Scientist: The target is the DUF4878 domain-containing protein from an unclassified Nitrospinota bacterium.
Target sequence: MKKNLSILLAVLISAFIGCNWSQADLPKEPPEEVVKRFYFLLSQKGKAPAAEARKLISTKFGTIEEDTFMRWTEQYDPDTKIKIMDSSISNKKDAKGNIIARVTVEYSVPSAFGTPFTSKSQTNLILDEKEKRWKIDFMAETKDEESFRKEG
Starting binder sequence: MKKKFTFDFDDGEFSDSFDDPAVRFIKSFARQIMFFFLRSKVEKEQVFESDGHKFIFRSKDGKLKVEYFEK

Computed backbone of the complex, before any changes:
């Protein structure tokens, strides 16, 4: 009697786990840690850390050319402070079929005007299915067309 | 807040010819953070704030526009 109940419970648990299989397929490194690592690499300044940071960028919708990326990383202020405010992973794919994460980041940048300048913004990430890793989406293919077109 | 300056960046360079010390500082600051506005066809906006000072950065078609406001 208890043996049959245990077998039934094990089957139900297995079926329930199977229904959540999409979450079990997610990378071990969460999206907010990819964002933190990206800015940490930029703060080290140099070609090798910049090259590593570039690998964290999604190429699904285009590639940022290496020379362009290197020139732009030279402008990054290494005293910039990064704070993760929120992180979420969408359960639904976007219109282009991507699994997306959004990380809200607070930037504090040194200023000659006294207190640092601060900003909060969302950084989008796309799950790279070949590498099974979160990649930062700087091409913004799937979001803001609606917000740029405007209500009207 | 009162809008003080507006600048356009094209390919890492400013398009205006105004050479004011406050403008030069703002251009230097914009260069430090324009990395976040890598070229994209999708428009992006980001706001940076400090006491009495605000920047609004907008990217469109590979160009960066910066608005600066001061109390």

Colleague: Everything we say here about structure and binding is a structural model's prediction: likely, but not verified by any measurement.

Scientist: Take position 25, in the binder's helix 1. Could Phe25Lys boost the avidity of the binder for the target?

Colleague: Yes, it is predicted to boost binding, so this variant becomes the best design so far. Phe25 sits against the target's Ala112 and Phe113, and Lys25 still does. The modelled pose shifts, though, and nearby binder residues gain contacts: Ile26 reaches Phe113, and Phe29 reaches Ser111 and Phe113. Perhaps lysine's long chain is what lets it keep the old contact, but the shift makes that a tentative reading.

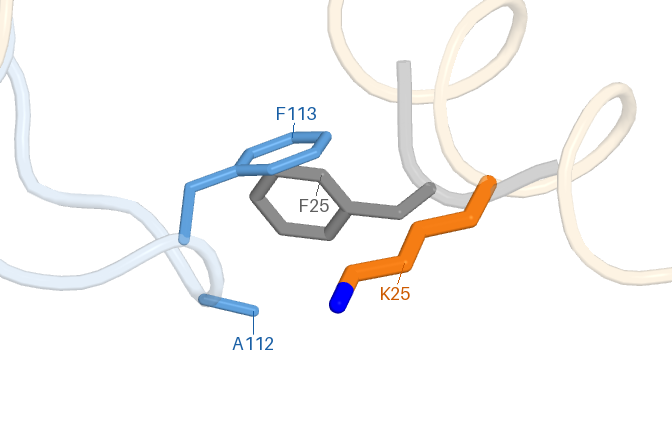
Close-up of Phe25Lys, with the old side chain in gray, the new one in orange and the target's Ala112 and Phe113 in blue. These views use one predicted model apiece and draw its polar contacts as dashes; the text counts only contacts that most of the models share.

Scientist: On strand 3 of the binder, could Lys54Arg weaken the interaction with the target?

Colleague: Yes, it is predicted to weaken it, and the best design so far stays as it is. The contacts don't really say why. Both side chains are long and positively charged, and both only graze the target's Phe117. Elsewhere, the binder's Phe55 gains Phe113 while its Lys41 loses Met139.

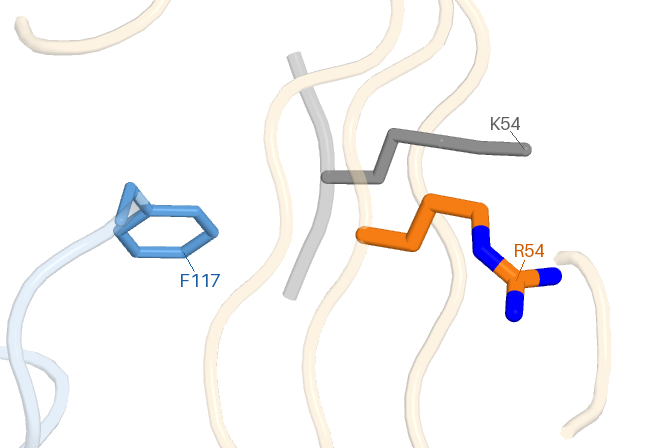
Close-up of Lys54Arg beside the target's Phe117.

Scientist: Back to helix 1. Tighter or looser binding after Phe29Asn?

Colleague: Looser, by prediction, so it isn't kept. Phe29 lies against four target residues: Val109, Ser111, Phe113 and Phe117. Asn29 keeps only the two phenylalanines, though its side chain adds a hydrogen bond to the backbone of Ala112. My inference is that one polar bond doesn't repay the loss of a large greasy ring on a mostly greasy surface.

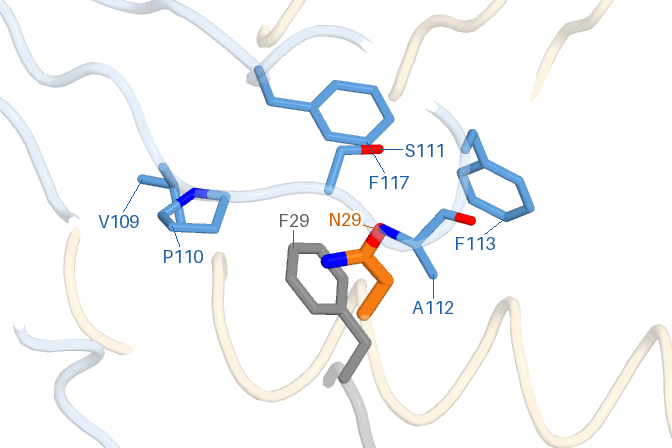
Close-up of Phe29Asn with the target's Val109, Ser111, Ala112, Phe113 and Phe117.

Scientist: What is the net effect on binding when the best design so far is altered to give the Ser50Asp variant, on strand 2?

Colleague: A net loss in predicted binding; the substitution is dropped. The side chain of Ser50 hydrogen-bonds to both the backbone and the side chain of the target's Thr115, and it touches Phe117. Asp50 keeps the side-chain bond and the Phe117 contact but loses the backbone bond. The neighboring Asp51 also loses its own backbone's bond to Thr115. A negative charge probably suits this spot poorly.

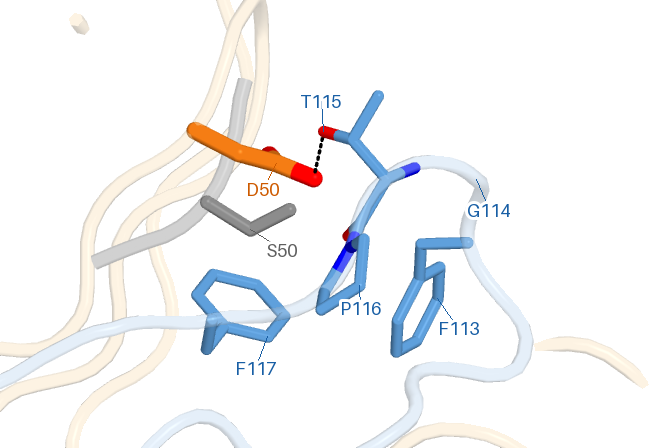
Close-up of Ser50Asp with the target's Phe113, Thr115, Pro116 and Phe117.

Scientist: Could Phe36Leu, in helix 1, boost the avidity of the binder for the target?

Colleague: No, predicted binding stays about level, and the best design so far is unchanged. Phe36 touches the target's Tyr39, Tyr76 and Tyr107; the smaller Leu36 holds only Tyr107. Against that, the binder's Phe48 gains Val109 and its Gln46 gains Ser119, while Phe29 loses Phe113. These gains and losses may roughly cancel, since leucine is at least still greasy.

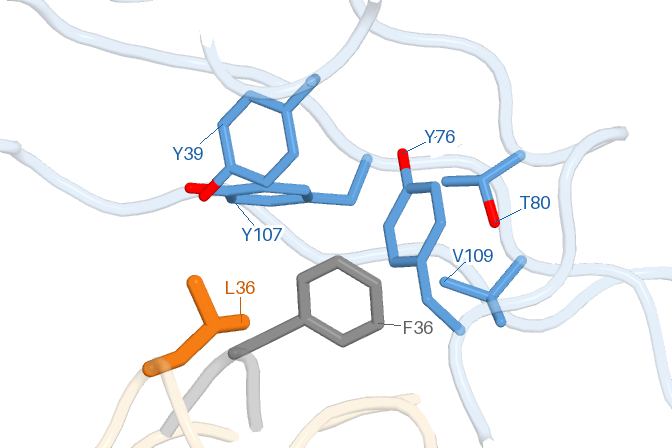
Close-up of Phe36Leu with the target's Tyr39, Tyr76, Thr80, Tyr107 and Val109.

Scientist: Could Phe48Trp, on strand 2, weaken the interaction with the target?

Colleague: Unlikely; it is predicted to strengthen it, and this variant is now the best design so far. Phe48 covers the target's Phe117 and Ser119. Trp48 covers both and adds Tyr107, Val109 and Thr118. The binder's Gln46 loses a hydrogen bond to Ser119, but the larger aromatic surface presumably more than makes up for it.

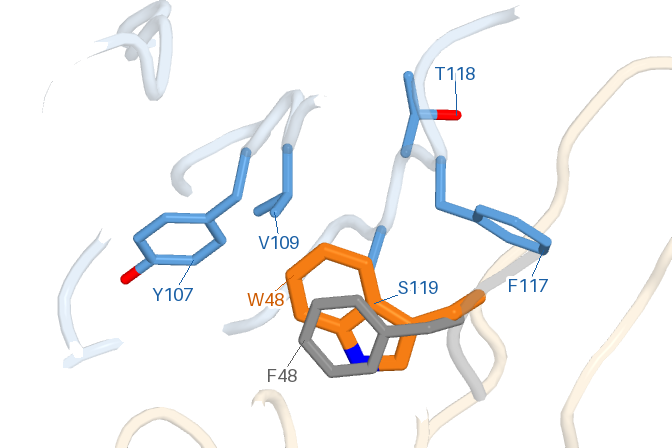
Close-up of Phe48Trp with the target's Tyr107, Val109, Phe117, Thr118 and Ser119.

Scientist: Tighter or looser binding after Tyr68Lys, on strand 4?

Colleague: Much looser, the model predicts, so Tyr68 stays. Its ring rests on the target's Phe113, whereas Lys68 has no steady contact with the target at all. The pose shifts, Ile26 also leaves Phe113, and Asp51 loses its backbone bond to Thr115. Trading an aromatic ring for a charged chain probably gives up a useful greasy contact here.

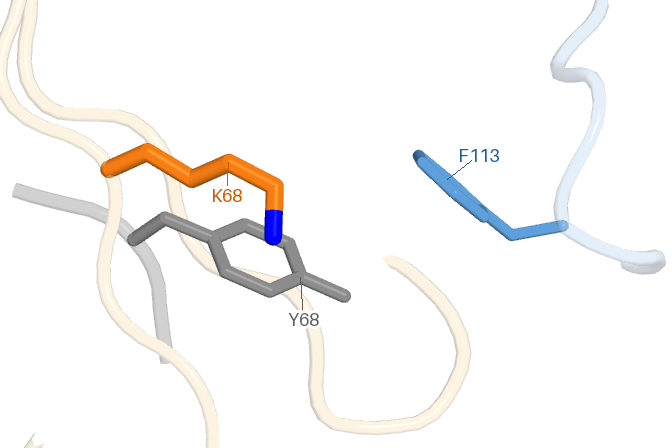
Close-up of Tyr68Lys beside the target's Phe113.

Scientist: What is the net effect on binding when the best design so far is altered to give the Ser50Asn variant?

Colleague: A net gain in predicted binding, so Asn50 is carried forward. By now the Ser50 side chain bonds to the backbone of the target's Thr115 and Pro116 and to Thr115's side chain. Asn50 bonds to the backbone of Phe113 and Thr115, and it packs against Thr115 as well as Phe117. So the gain isn't a matter of more hydrogen bonds. The larger, uncharged amide may simply fill the spot better, which also fits the poor showing of charged Asp50.

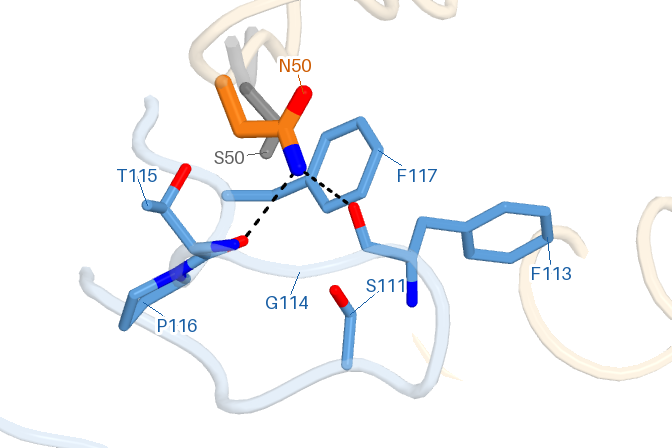
Close-up of Ser50Asn with the target's Phe113, Thr115, Pro116 and Phe117.

Scientist: Could Trp48Tyr boost the avidity of the binder for the target?

Colleague: No, it is predicted to reduce binding, and by a lot; Trp48 stays. The pose shifts, and Tyr48 gives up the target's Tyr107, Val109, Thr118 and Ser119. It keeps Phe117 and picks up Thr115, with side-chain hydrogen bonds to Ser111 and to the backbone of Thr115. Those new polar bonds don't seem to replace the broad contact of the larger ring system.

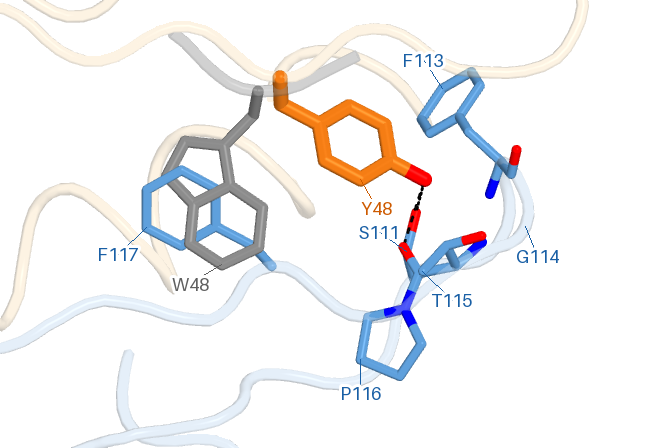
Close-up of Trp48Tyr, the old binder laid onto the new pose, with the target's Ser111, Thr115 and Phe117.

Scientist: Could Val47Ser, next door on strand 2, weaken the interaction with the target?

Colleague: Yes, it is predicted to weaken it severely, so it is rejected. Val47 meets the target through its backbone, which hydrogen-bonds to Ser119. With Ser47 the pose shifts and that bond goes, as do Phe29's contact with Val109 and Glu43's hydrogen bond to Ser121. Since the valine side chain has no listed target contact, the harm is probably indirect, perhaps from putting a small polar group where the binder had a greasy one.

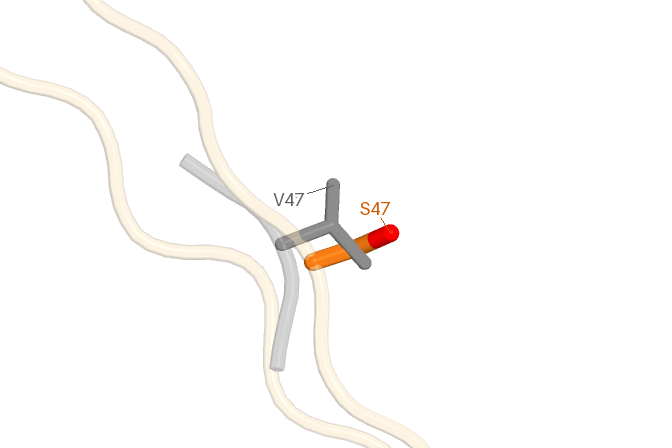
Close-up of Val47Ser, the old binder laid onto the new pose, with no target residue close enough to be drawn.

Scientist: Tighter or looser binding after Ile26Leu, in helix 1?

Colleague: Looser, by prediction, and Ile26 is kept. It touches the target's Phe113; Leu26 has no steady contact. Lys25 also loses Ala112, and Gln32 loses its hydrogen bond to Asp77, while the binder's Phe36 gains the target's Tyr39 and Leu42. The two side chains are equally greasy and alike in size, so the difference probably lies in their shape.

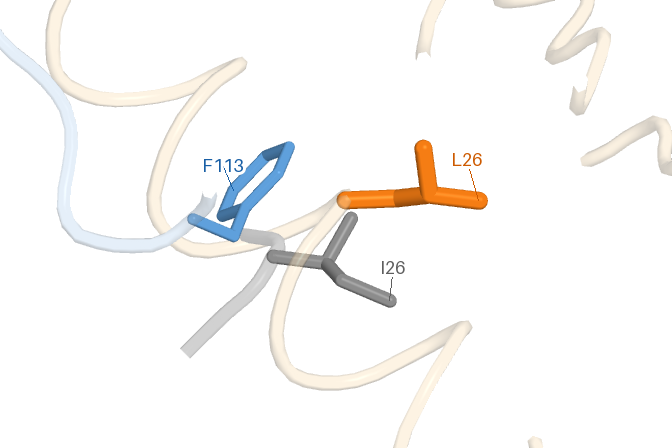
Close-up of Ile26Leu beside the target's Phe113.

Scientist: What is the net effect on binding when the best design so far is altered to give the Phe29Tyr variant?

Colleague: A large net loss in predicted binding, so Phe29 remains. Tyr29 keeps the target's Ser111 and Phe113 but loses Val109 and Phe117. Nearby, Ile33 also comes away from Val109. The ring is still there, so the likely culprit is the added hydroxyl, a polar group in a greasy place.

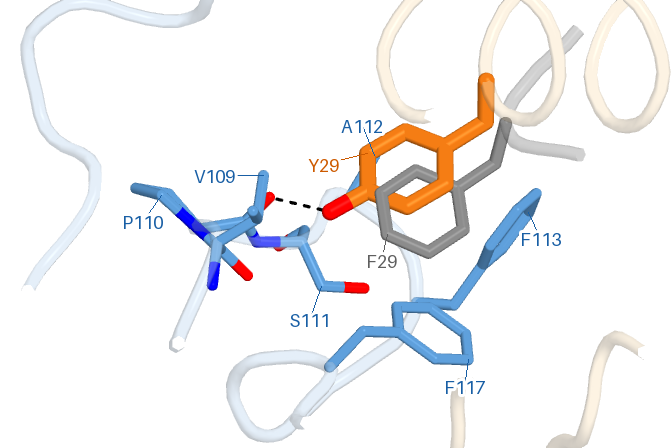
Close-up of Phe29Tyr with the target's Val109, Ser111, Phe113 and Phe117.

Scientist: Could Phe55Val, on strand 3, boost the avidity of the binder for the target?

Colleague: No, it is predicted to reduce binding, and it goes no further. Both Phe55 and Val55 touch the target's Phe117, so the direct contact survives in some form. The losses are in helix 1: Phe29 leaves Phe113, and Phe36 leaves Tyr76 and Val109. A smaller side chain with no ring probably supports this area less well.

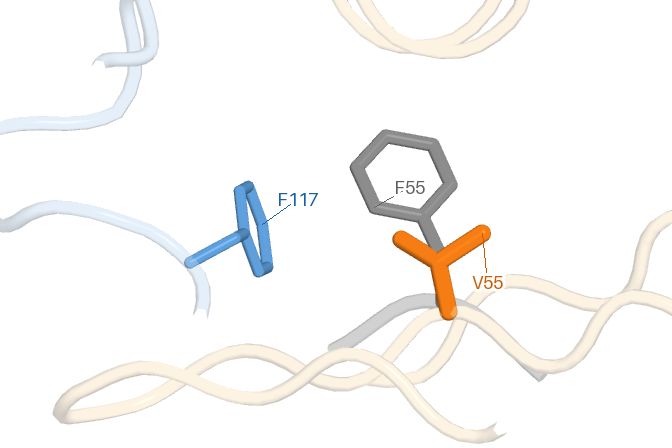
Close-up of Phe55Val beside the target's Phe117.

Scientist: Could Phe29Thr weaken the interaction with the target?

Colleague: Yes, it is predicted to weaken it, so the best design so far stands. Thr29 still reaches the target's Phe113 and Phe117 but drops Val109 and Ser111. Gln32 moves onto Val109 and its side chain bonds to the backbone of Pro110, yet that doesn't rescue the variant. As with asparagine and tyrosine here, added polarity seems unwelcome, and threonine is small as well.

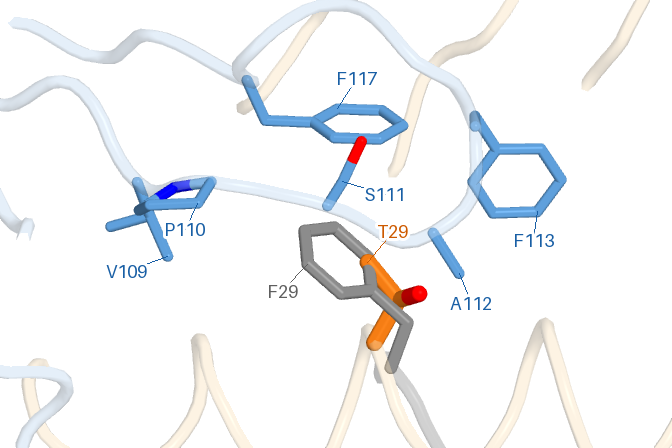
Close-up of Phe29Thr with the target's Val109, Ser111, Phe113 and Phe117.

Scientist: Tighter or looser binding after Trp48Thr?

Colleague: Much looser, the model predicts, and Trp48 stays. Of the five target residues Trp48 covers, Thr48 holds only Phe117. The pose shifts, and hydrogen bonds from Gln32 to Asp77 and from Glu43 to Ser121 are lost. A small side chain presumably can't span this surface.

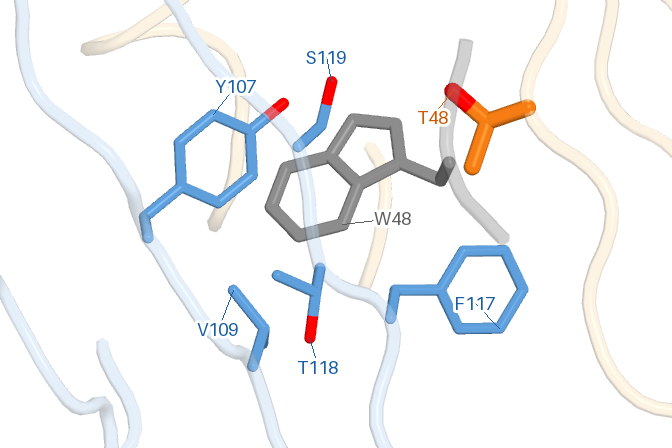
Close-up of Trp48Thr with the target's Tyr107, Val109, Phe117, Thr118 and Ser119.

Scientist: What is the net effect on binding when the best design so far is altered to give the Lys44Met variant, in a loop?

Colleague: A net loss in predicted binding, so Lys44 is retained. Neither side chain has a steady contact with the target, so any effect is indirect. Glu43 loses its bond to Ser121 and Asp51 its backbone bond to Thr115, while Asn50 gains a bond to Thr115's side chain and Tyr68 gains Phe113. That mixture doesn't settle the cause.

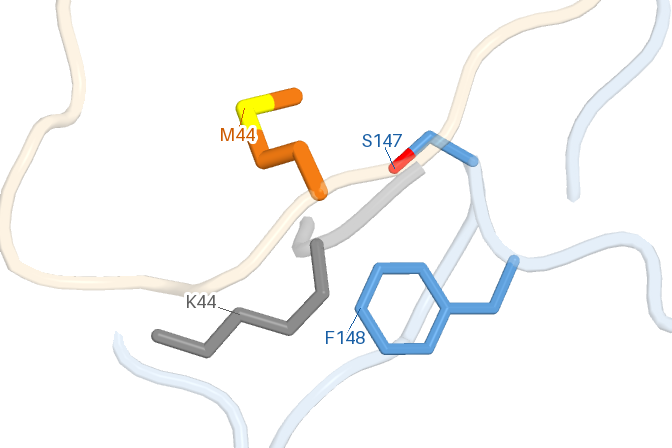
Close-up of Lys44Met, the old binder laid onto the new pose, with the target's Ser147 and Phe148.

Scientist: Could Lys41Tyr, in the same loop, boost the avidity of the binder for the target?

Colleague: No, predicted binding stays about level, and the best design so far is unchanged. Lys41 touches the target's Met139, and Tyr41 touches the neighboring Phe138 instead. In the binder's helix 1, Phe36 gains the target's Tyr39 and Leu42 but loses Tyr107, and Phe35 loses Trp72 and Tyr76. One loop contact seems to stand in for another.

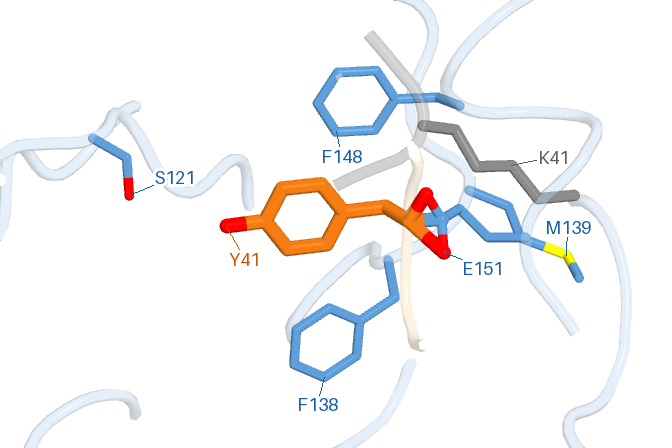
Close-up of Lys41Tyr with the target's Ser121, Phe138, Met139, Phe148 and Glu151.

Scientist: Could Phe36His weaken the interaction with the target?

Colleague: Yes, it is predicted to weaken it, so Phe36 stays. It now touches the target's Tyr76, Thr80, Tyr107 and Val109, and His36 keeps only Tyr107. Leucine also kept just Tyr107 there yet held level, so polarity, rather than lost contacts alone, may be what counts against histidine.

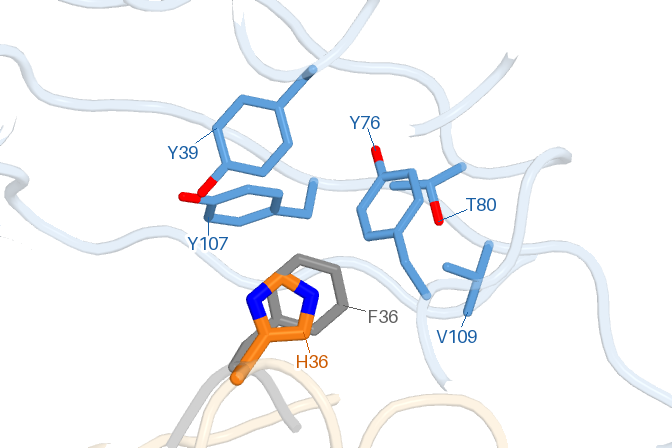
Close-up of Phe36His with the target's Tyr39, Tyr76, Thr80, Tyr107 and Val109.

Scientist: Tighter or looser binding after Trp48Asn?

Colleague: Much looser, by prediction, and it is not adopted. Asn48 keeps the target's Phe117 and loses Tyr107, Val109, Thr118 and Ser119. The pose shifts, and Glu43's bond to Ser121 disappears. A small polar side chain probably leaves most of this greasy surface uncovered.

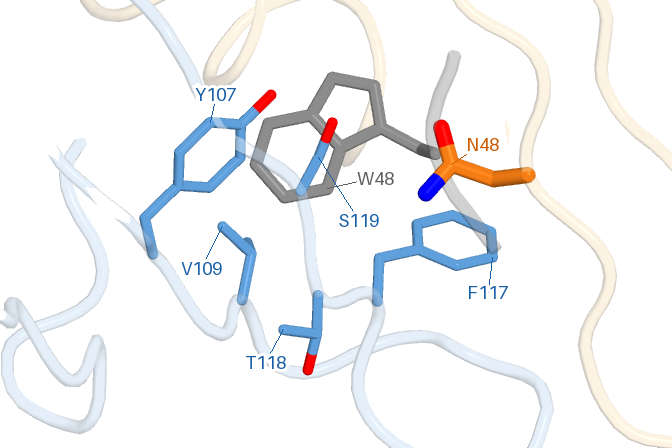
Close-up of Trp48Asn with the target's Tyr107, Val109, Phe117, Thr118 and Ser119.

Scientist: So which design comes out on top, and what does this target want from a binder?

Colleague: The overall best is the start plus Phe25Lys+Phe48Trp+Ser50Asn, predicted to bind far better than the start.
Final binder sequence: MKKKFTFDFDDGEFSDSFDDPAVRKIKSFARQIMFFFLRSKVEKEQVWENDGHKFIFRSKDGKLKVEYFEK

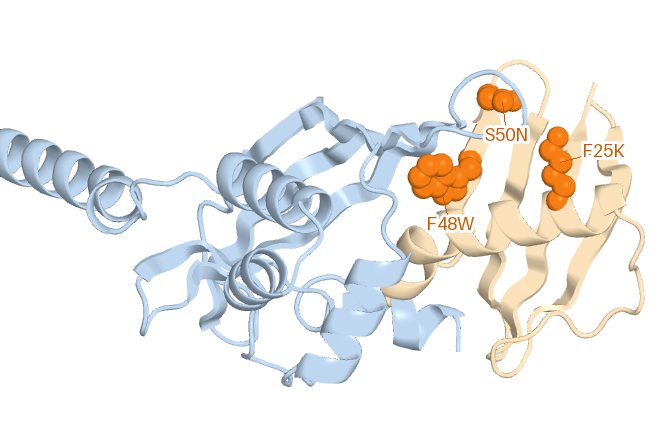
The whole final complex, with the target in pale blue, the binder in pale orange and the side chains that differ from the start as orange spheres.

Colleague: The predictions favor greasy, mostly aromatic side chains over the target's Tyr107, Val109, Phe113 and Phe117. Position 48 wants tryptophan: phenylalanine ranks lower, and tyrosine, threonine and asparagine do far worse. Position 29 wants phenylalanine, since every polar replacement tried there loses. Keep Tyr68, Phe55 and Ile26, which also serve this patch. Position 36 accepts phenylalanine or leucine but not histidine.

At the rim, position 50 favors a neutral side chain that can hydrogen-bond around Thr115: asparagine beats serine, and aspartate is worse. Lysine is favored at 25, though a shifted pose clouds the reason. Position 41 tolerates lysine or tyrosine. Leave Val47, Lys44 and Lys54 alone, even though their side chains' own target contacts don't explain why they matter. Above all, avoid shrinking or adding polarity to the side chains at 29 and 48.